An antibody Fv against a bacterial RNA-directed DNA polymerase

The target, an RNA-directed DNA polymerase from Pseudomonadota, or possibly one domain of it: MRQTIRGWHLQLKCDKSLADLSAMFNPILRGWHQYYGRFYESAMSAVWRHLNDYLTRWLMRKHKRRARHKTRARQALGRLAQKFPEAFWHWRLGCVPKAG

The starting antibody: VH: EVQLVESGGGLVQPGGSLRLSCAASGFTFSYSYMNWVRQAPGKGLEWVGEIRNKGRGGTTHYAESVKGRFTISRDDSKNSLYLQMNSLKTEDTAVYYCARRDYDPYSYYPRRLGLDPWGQGTTVTVSS VL: DIVMTQTPLSLSVTPGQPASISCKSSQSLLNEFGRTDLNWVLQKPGQSPQRLIYEASKRFSGVPDRFSGSGSGTDFTLKISRVEAEDVGVYYCMQNDDGYTFGQGTKLEIK

The site is mostly helical and brings together target residues from S17 to R30 and from A81 to V96. It mixes hydrophobic side chains, such as L18, F84 and W89, with the charged K83, E86 and R92. Antibody residues are always marked heavy or light, unmarked residues belong to the target, and numbering is sequential along each chain.

Nothing here is measured: the structures are predicted, and each effect is judged from the computed interface. Each variant is built on and compared with the reference, the best design so far.

1. The first variant changes G to T at heavy position 55 and Y to Q at heavy position 109. It is disfavored by the calculation and set aside. In the reference, heavy G55 grazes L93 and G94, and heavy Y109 grazes S22 and A23. The variant has no reliable docking geometry, and these faint contacts do not reveal which change is responsible.

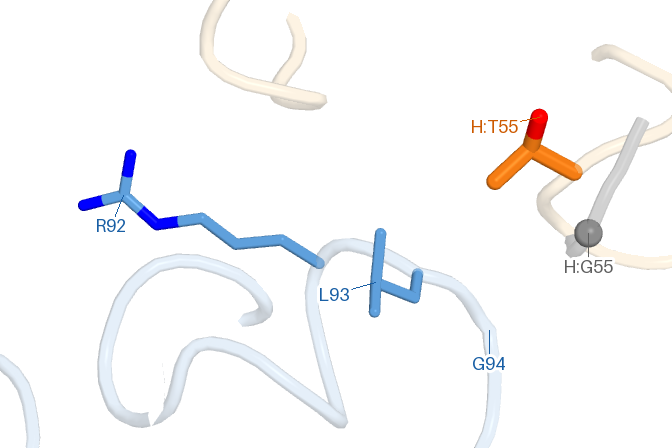
G to T at heavy position 55 beside R92, L93 and G94, with the old residue gray, the new orange and the target blue. Throughout, dashed lines are the polar contacts of just the one model drawn; the text counts only contacts that most of the models share.

2. The heavy chain takes R to Q at position 52, Y to W at 103 and Y to M at 108, and the light chain D to Y at 97. The set is predicted to be harmless but no better, so the reference stands. Heavy W103 keeps the packing on W89 and R92 and adds E86, while heavy Q52 and M108 give up hydrogen bonds to the backbones of Q82 and A23. Light Y97 replaces a salt bridge to K83 with a hydrogen bond and packing. Gains and losses may cancel.

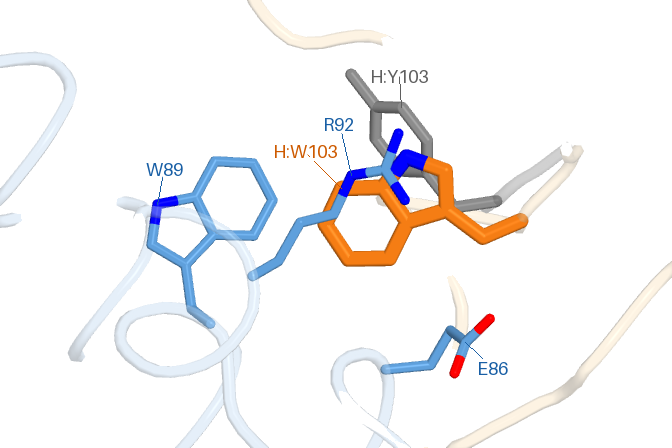
Y to W at heavy position 103, with E86, W89 and R92.

3. This variant combines P to Y at heavy position 105, Y to R at heavy 108, F to L at light 33 and G to E at light 34. It comes out ahead in the prediction and becomes the reference. Heavy Y105 retains the backbone hydrogen bond to R30 and lays its ring against E86, W89 and R92. Light L33 keeps the phenylalanine's contacts with L18, A19, F84 and A87 and adds E86, while light E34 just reaches S17 and A19. Heavy R108 loses the tyrosine's hold on A23 and P27, and heavy Y33 leaves R92. The new aromatic packing plausibly outweighs these losses, though no change is tested alone.

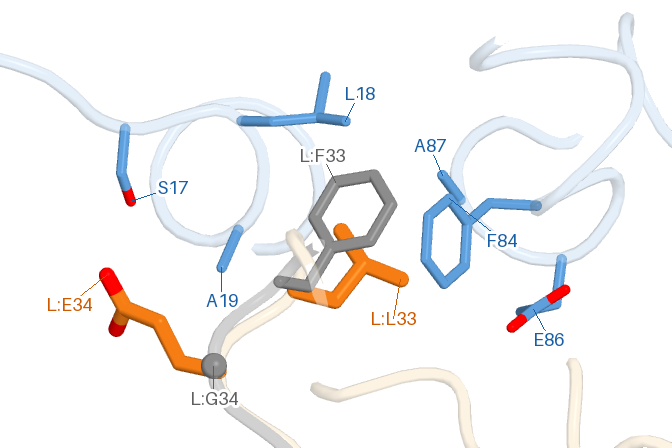
F to L at light position 33 and G to E at light 34, with S17, L18, A19, F84, E86 and A87.

4. A single change, L to T at light position 33, is expected to reduce affinity, and leucine stays. Light L33 rests on the largely nonpolar patch around L18, F84 and A87; with threonine, the complex cannot be modelled with confidence. A shorter, more polar side chain probably covers this patch less well than leucine or phenylalanine.

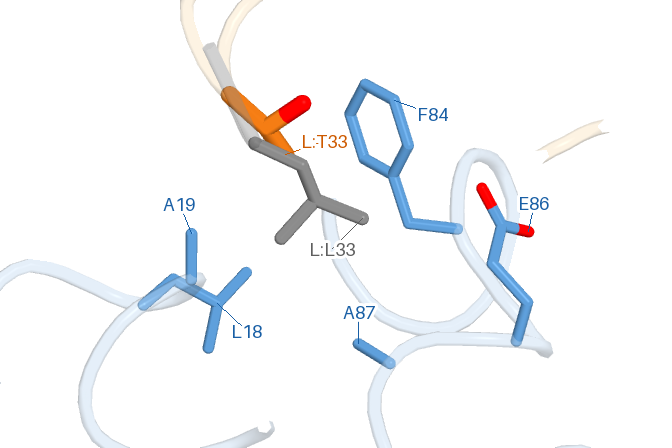
L to T at light position 33, with L18, A19, F84, E86 and A87.

5. Changing G to A at heavy position 55 leaves the prediction about level, and glycine is kept. Where glycine skims G94 and V96, alanine packs against G94. There appears to be room for a methyl group but little reward for it.

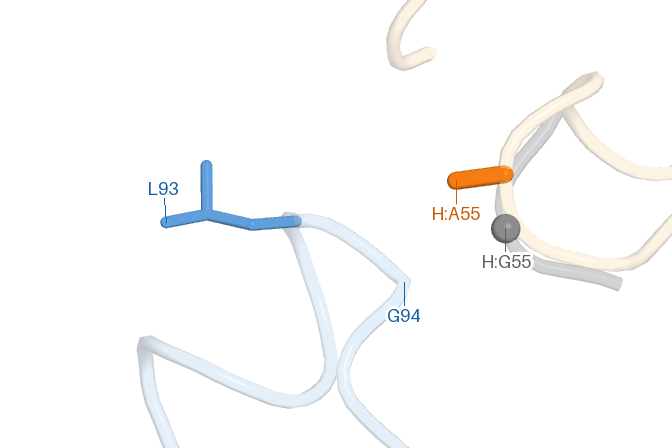
G to A at heavy position 55, beside L93 and G94.

6. Here Y to L at heavy position 106 and P to R at heavy 110 accompany N to Y at light 31 and E to N at light 34. The calculation strongly disfavors the variant, which is dropped. In the reference, heavy Y106 lies against W89, heavy P110 against E86 and light N31 against F84, with light E34 at the margin. The variant finds no dependable placement, perhaps because several packing positions are disturbed together.

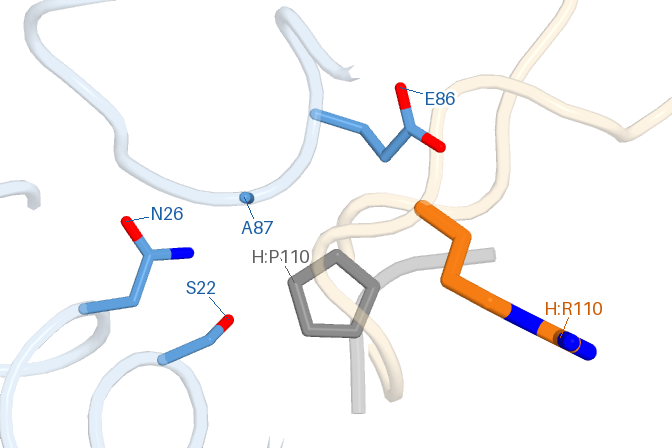
P to R at heavy position 110, overlaid on the reference pose, with S22, N26, E86 and A87.

7. The heavy chain receives Y to F at position 31, N to D at 53 and R to Y at 101, and the light chain E to F at 32. The variant comes out behind in the prediction and is not kept. Heavy F31 trades packing on L93 for a backbone hydrogen bond to R92, and heavy D53 trades a bond to the R92 backbone for a salt bridge with that residue. Heavy Y101 hydrogen-bonds to E86, where arginine hardly meets the target. Light F32 spreads over L18, L80, F84, A87 and W91 but forfeits the salt bridge to K83. That loss, or reduced packing by heavy R56 and Y103, may matter, but the contacts give no clear explanation.

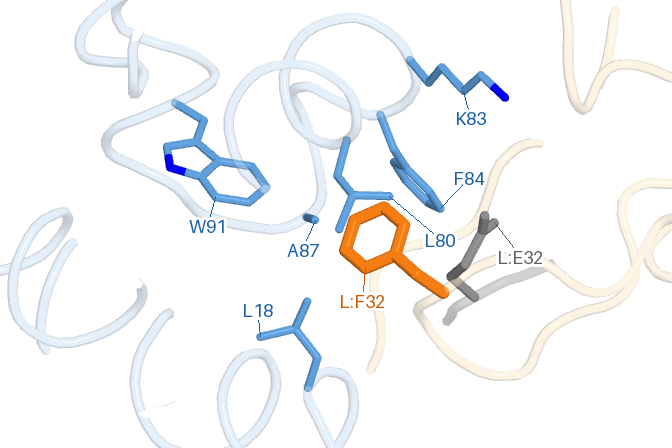
E to F at light position 32, with L18, L80, K83, F84, A87 and W91.

8. Together, R to S at heavy position 52 and Y to A at heavy 106 are predicted to be harmless, without displacing the reference. Heavy S52 loses a glancing contact with Q82, and heavy A106 leaves W89 and only brushes R30. Neither large side chain seems essential, although new contacts, such as heavy P110 with N26, may compensate.

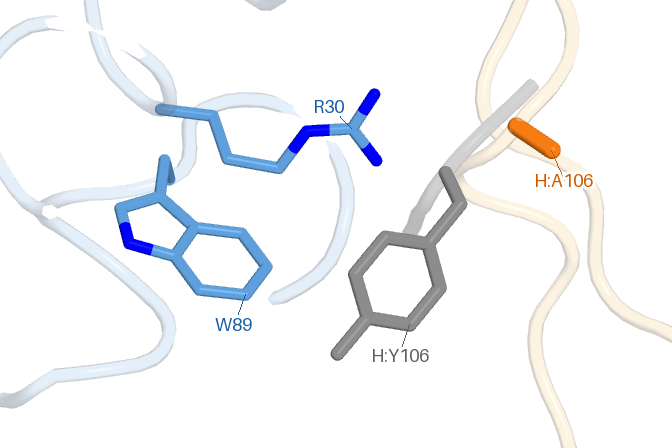
Y to A at heavy position 106, with R30 and W89.

9. On its own, P to L at heavy position 110 is predicted to be harmful, so proline remains. Heavy P110 sits against E86, whereas the leucine variant has no trustworthy pose. Proline restricts the backbone and may hold heavy CDR3 in a shape that fits the site. This would also suit variant 6, which has arginine here.

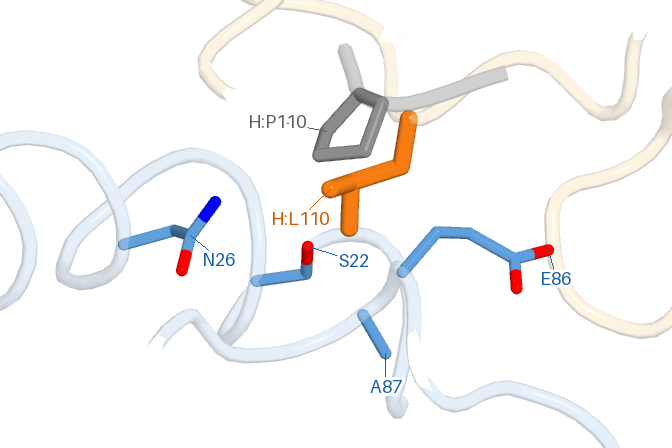
P to L at heavy position 110, overlaid on the reference pose, with S22, N26, E86 and A87.

10. The changes are G to R at heavy position 55, Y to N at heavy 106, R to K at heavy 108 and N to R at light 31. They are expected to reduce affinity sharply and are discarded. Of the original residues, heavy Y106 and light N31 pack against W89 and F84, while the other two scarcely reach the target. No convincing complex emerges. Added bulk and positive charge near a site bearing K83 and R92 may be unwelcome, but no one change can be blamed.

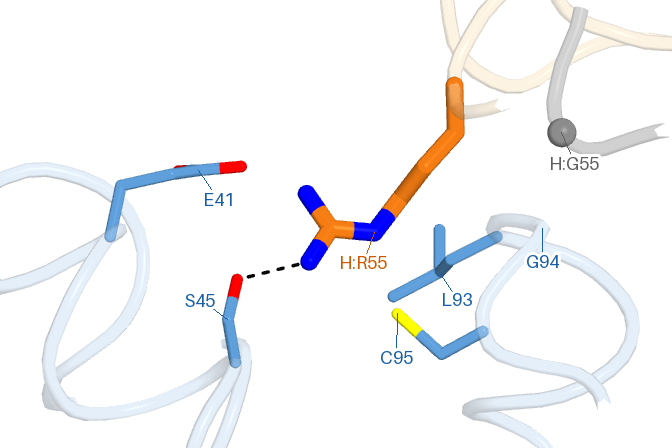
G to R at heavy position 55, with E41, S45, L93, G94 and C95.

11. The change Y to P at heavy position 109 is strongly favored by the calculation and enters the reference. Packing at this position moves from A23 to A19. Heavy R108 now reaches P27, light E34 hydrogen-bonds to S17, and heavy R52 bonds to the Q82 backbone, although some packing on Q82, P85 and L93 is lost. A second proline beside heavy P110 may stiffen the loop in a suitable shape, which could explain effects so far from the change.

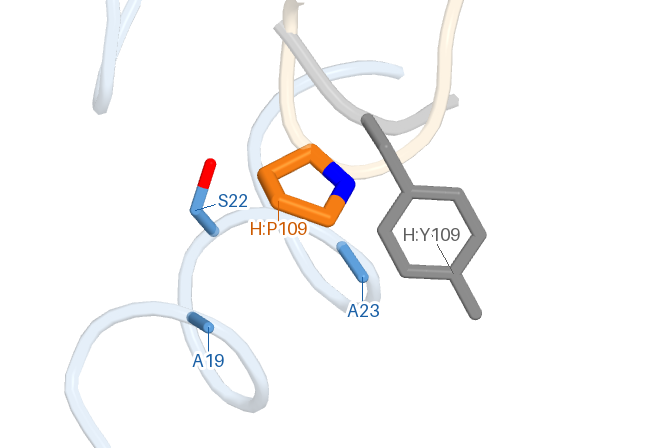
Y to P at heavy position 109, with A19, S22 and A23.

12. With R to Y at heavy position 56, predicted affinity is about unchanged, and arginine is retained. Both residues hydrogen-bond to the backbones of A81 and W91. Tyrosine extends the packing from G94 to Q82, P85, W91 and V96, to no evident benefit, so the shared hydrogen bonds may count for more than the area covered.

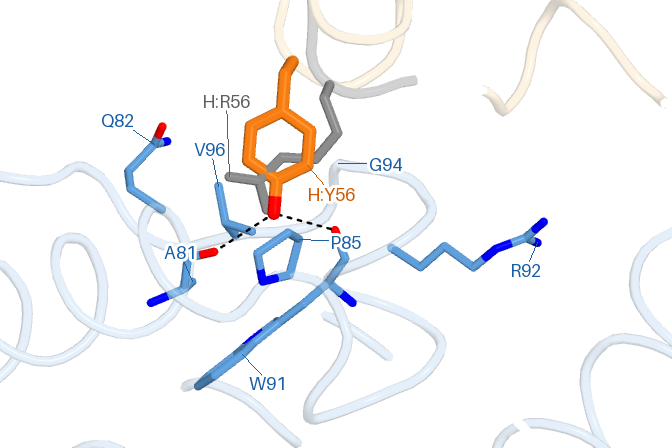
R to Y at heavy position 56, with A81, Q82, P85, W91, R92, G94 and V96.

13. The variant with R to T at heavy position 52 comes out about even in the prediction and is not adopted. Threonine loses the hydrogen bond to the Q82 backbone and makes no lasting contact. As variants 2 and 8 also suggest, this arginine appears dispensable.

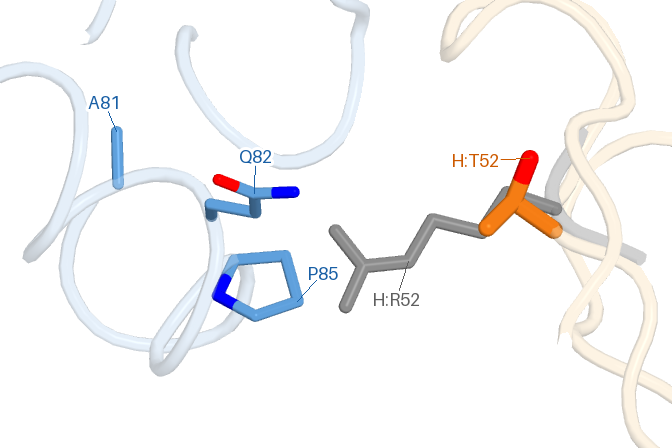
R to T at heavy position 52, with A81, Q82 and P85.

14. Pairing R to V at heavy position 108 with R to K at heavy 112 is predicted to be very harmful, and both arginines stay. Heavy R108 lies on A23 and P27. Heavy R112 bonds to the K83 backbone, packs against F84 and E86, and forms a salt bridge with E86. The variant cannot be placed reliably. Lysine keeps the charge but lacks the flat guanidinium group that can serve several partners, a plausible cause, although valine may also disturb the loop.

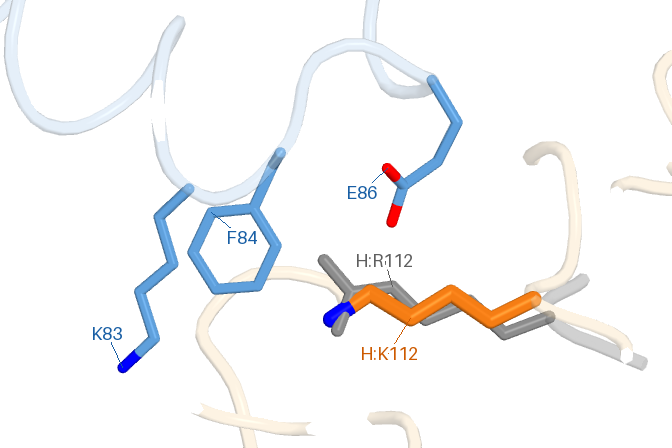
R to K at heavy position 112, with K83, F84 and E86.

15. The heavy chain takes R to K at position 52, G to K at 55, Y to R at 103 and Y to G at 105. This variant falls far behind in the prediction, and the reference holds. There, heavy R52 bonds to Q82, heavy G55 skirts L93 and G94, and both tyrosines pack against E86, with heavy Y105 also engaging R30, W89 and R92. The variant's pose is uncertain. Removing both rings while adding positive charge near R92 is a likely but unproven explanation.

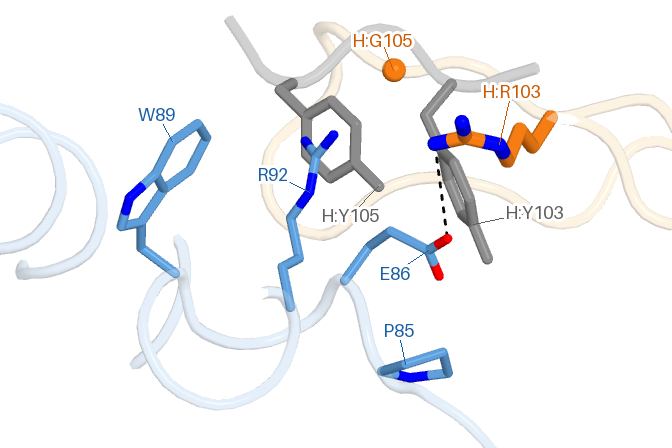
Y to G at heavy position 105 and Y to R at heavy 103, with P85, E86, W89 and R92.

16. Combining G to Y at heavy position 58 with N to D at light 96 is expected to enhance affinity, and both changes are kept. Neither position makes steady contact with the target, before or after. Elsewhere, heavy R52 gains packing on P85 and heavy N53 loses its bond to the R92 backbone. The contacts do not explain the gain, which may be indirect.

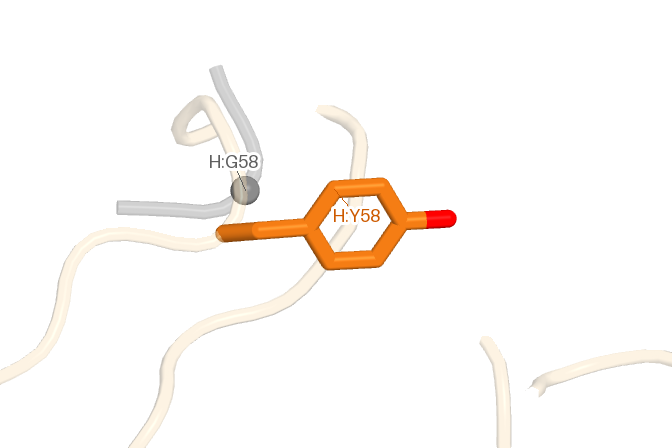
G to Y at heavy position 58, with no target residue close enough to draw.

Variant 16 is the best design overall, far ahead of the start in the prediction and with a confidently modelled interface. It carries the changes of variants 3, 11 and 16: heavy Y58, Y105, R108 and P109, and light L33, E34 and D96.

Its sequence: VH: EVQLVESGGGLVQPGGSLRLSCAASGFTFSYSYMNWVRQAPGKGLEWVGEIRNKGRGYTTHYAESVKGRFTISRDDSKNSLYLQMNSLKTEDTAVYYCARRDYDYYSRPPRRLGLDPWGQGTTVTVSS VL: DIVMTQTPLSLSVTPGQPASISCKSSQSLLNELERTDLNWVLQKPGQSPQRLIYEASKRFSGVPDRFSGSGSGTDFTLKISRVEAEDVGVYYCMQDDDGYTFGQGTKLEIK

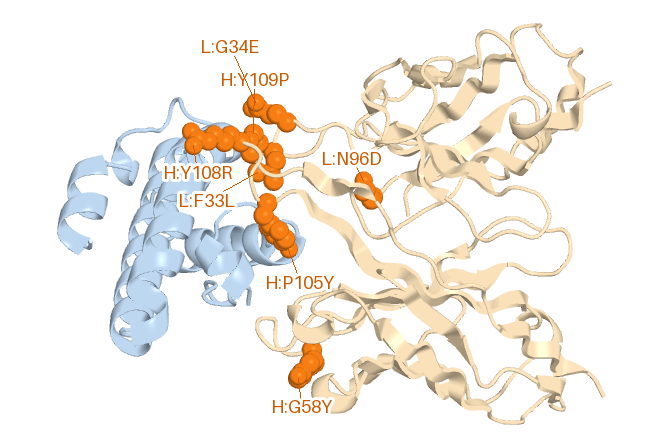
The final complex, with the target pale blue, the antibody pale orange and the side chains that differ from the start as orange spheres.

The predictions favor a binder centered on the target stretch from K83 to R92. In heavy CDR3 this means prolines at 109 and 110, each supported by a single change. On the weaker evidence of combined changes, it also means aromatic rings at heavy 103 and 105 over E86, W89 and R92, and arginine at heavy 112 to link K83, F84 and E86. The favored light chain places a sizable hydrophobic residue at position 33 against L18, F84 and A87, and keeps light N31 on F84 and light E32 paired with K83. Heavy 52 tolerates smaller polar residues, and heavy 56 accepts arginine or tyrosine, both able to bond to the target backbone.

The predictions argue against threonine at light 33 and against replacing heavy P110. More tentatively, they discourage residues larger than alanine at heavy 55, bulky residues at light 31, lysine at heavy 112, and loss of the rings at heavy 103 and 105. Extra contact alone does not reliably raise predicted affinity at this site.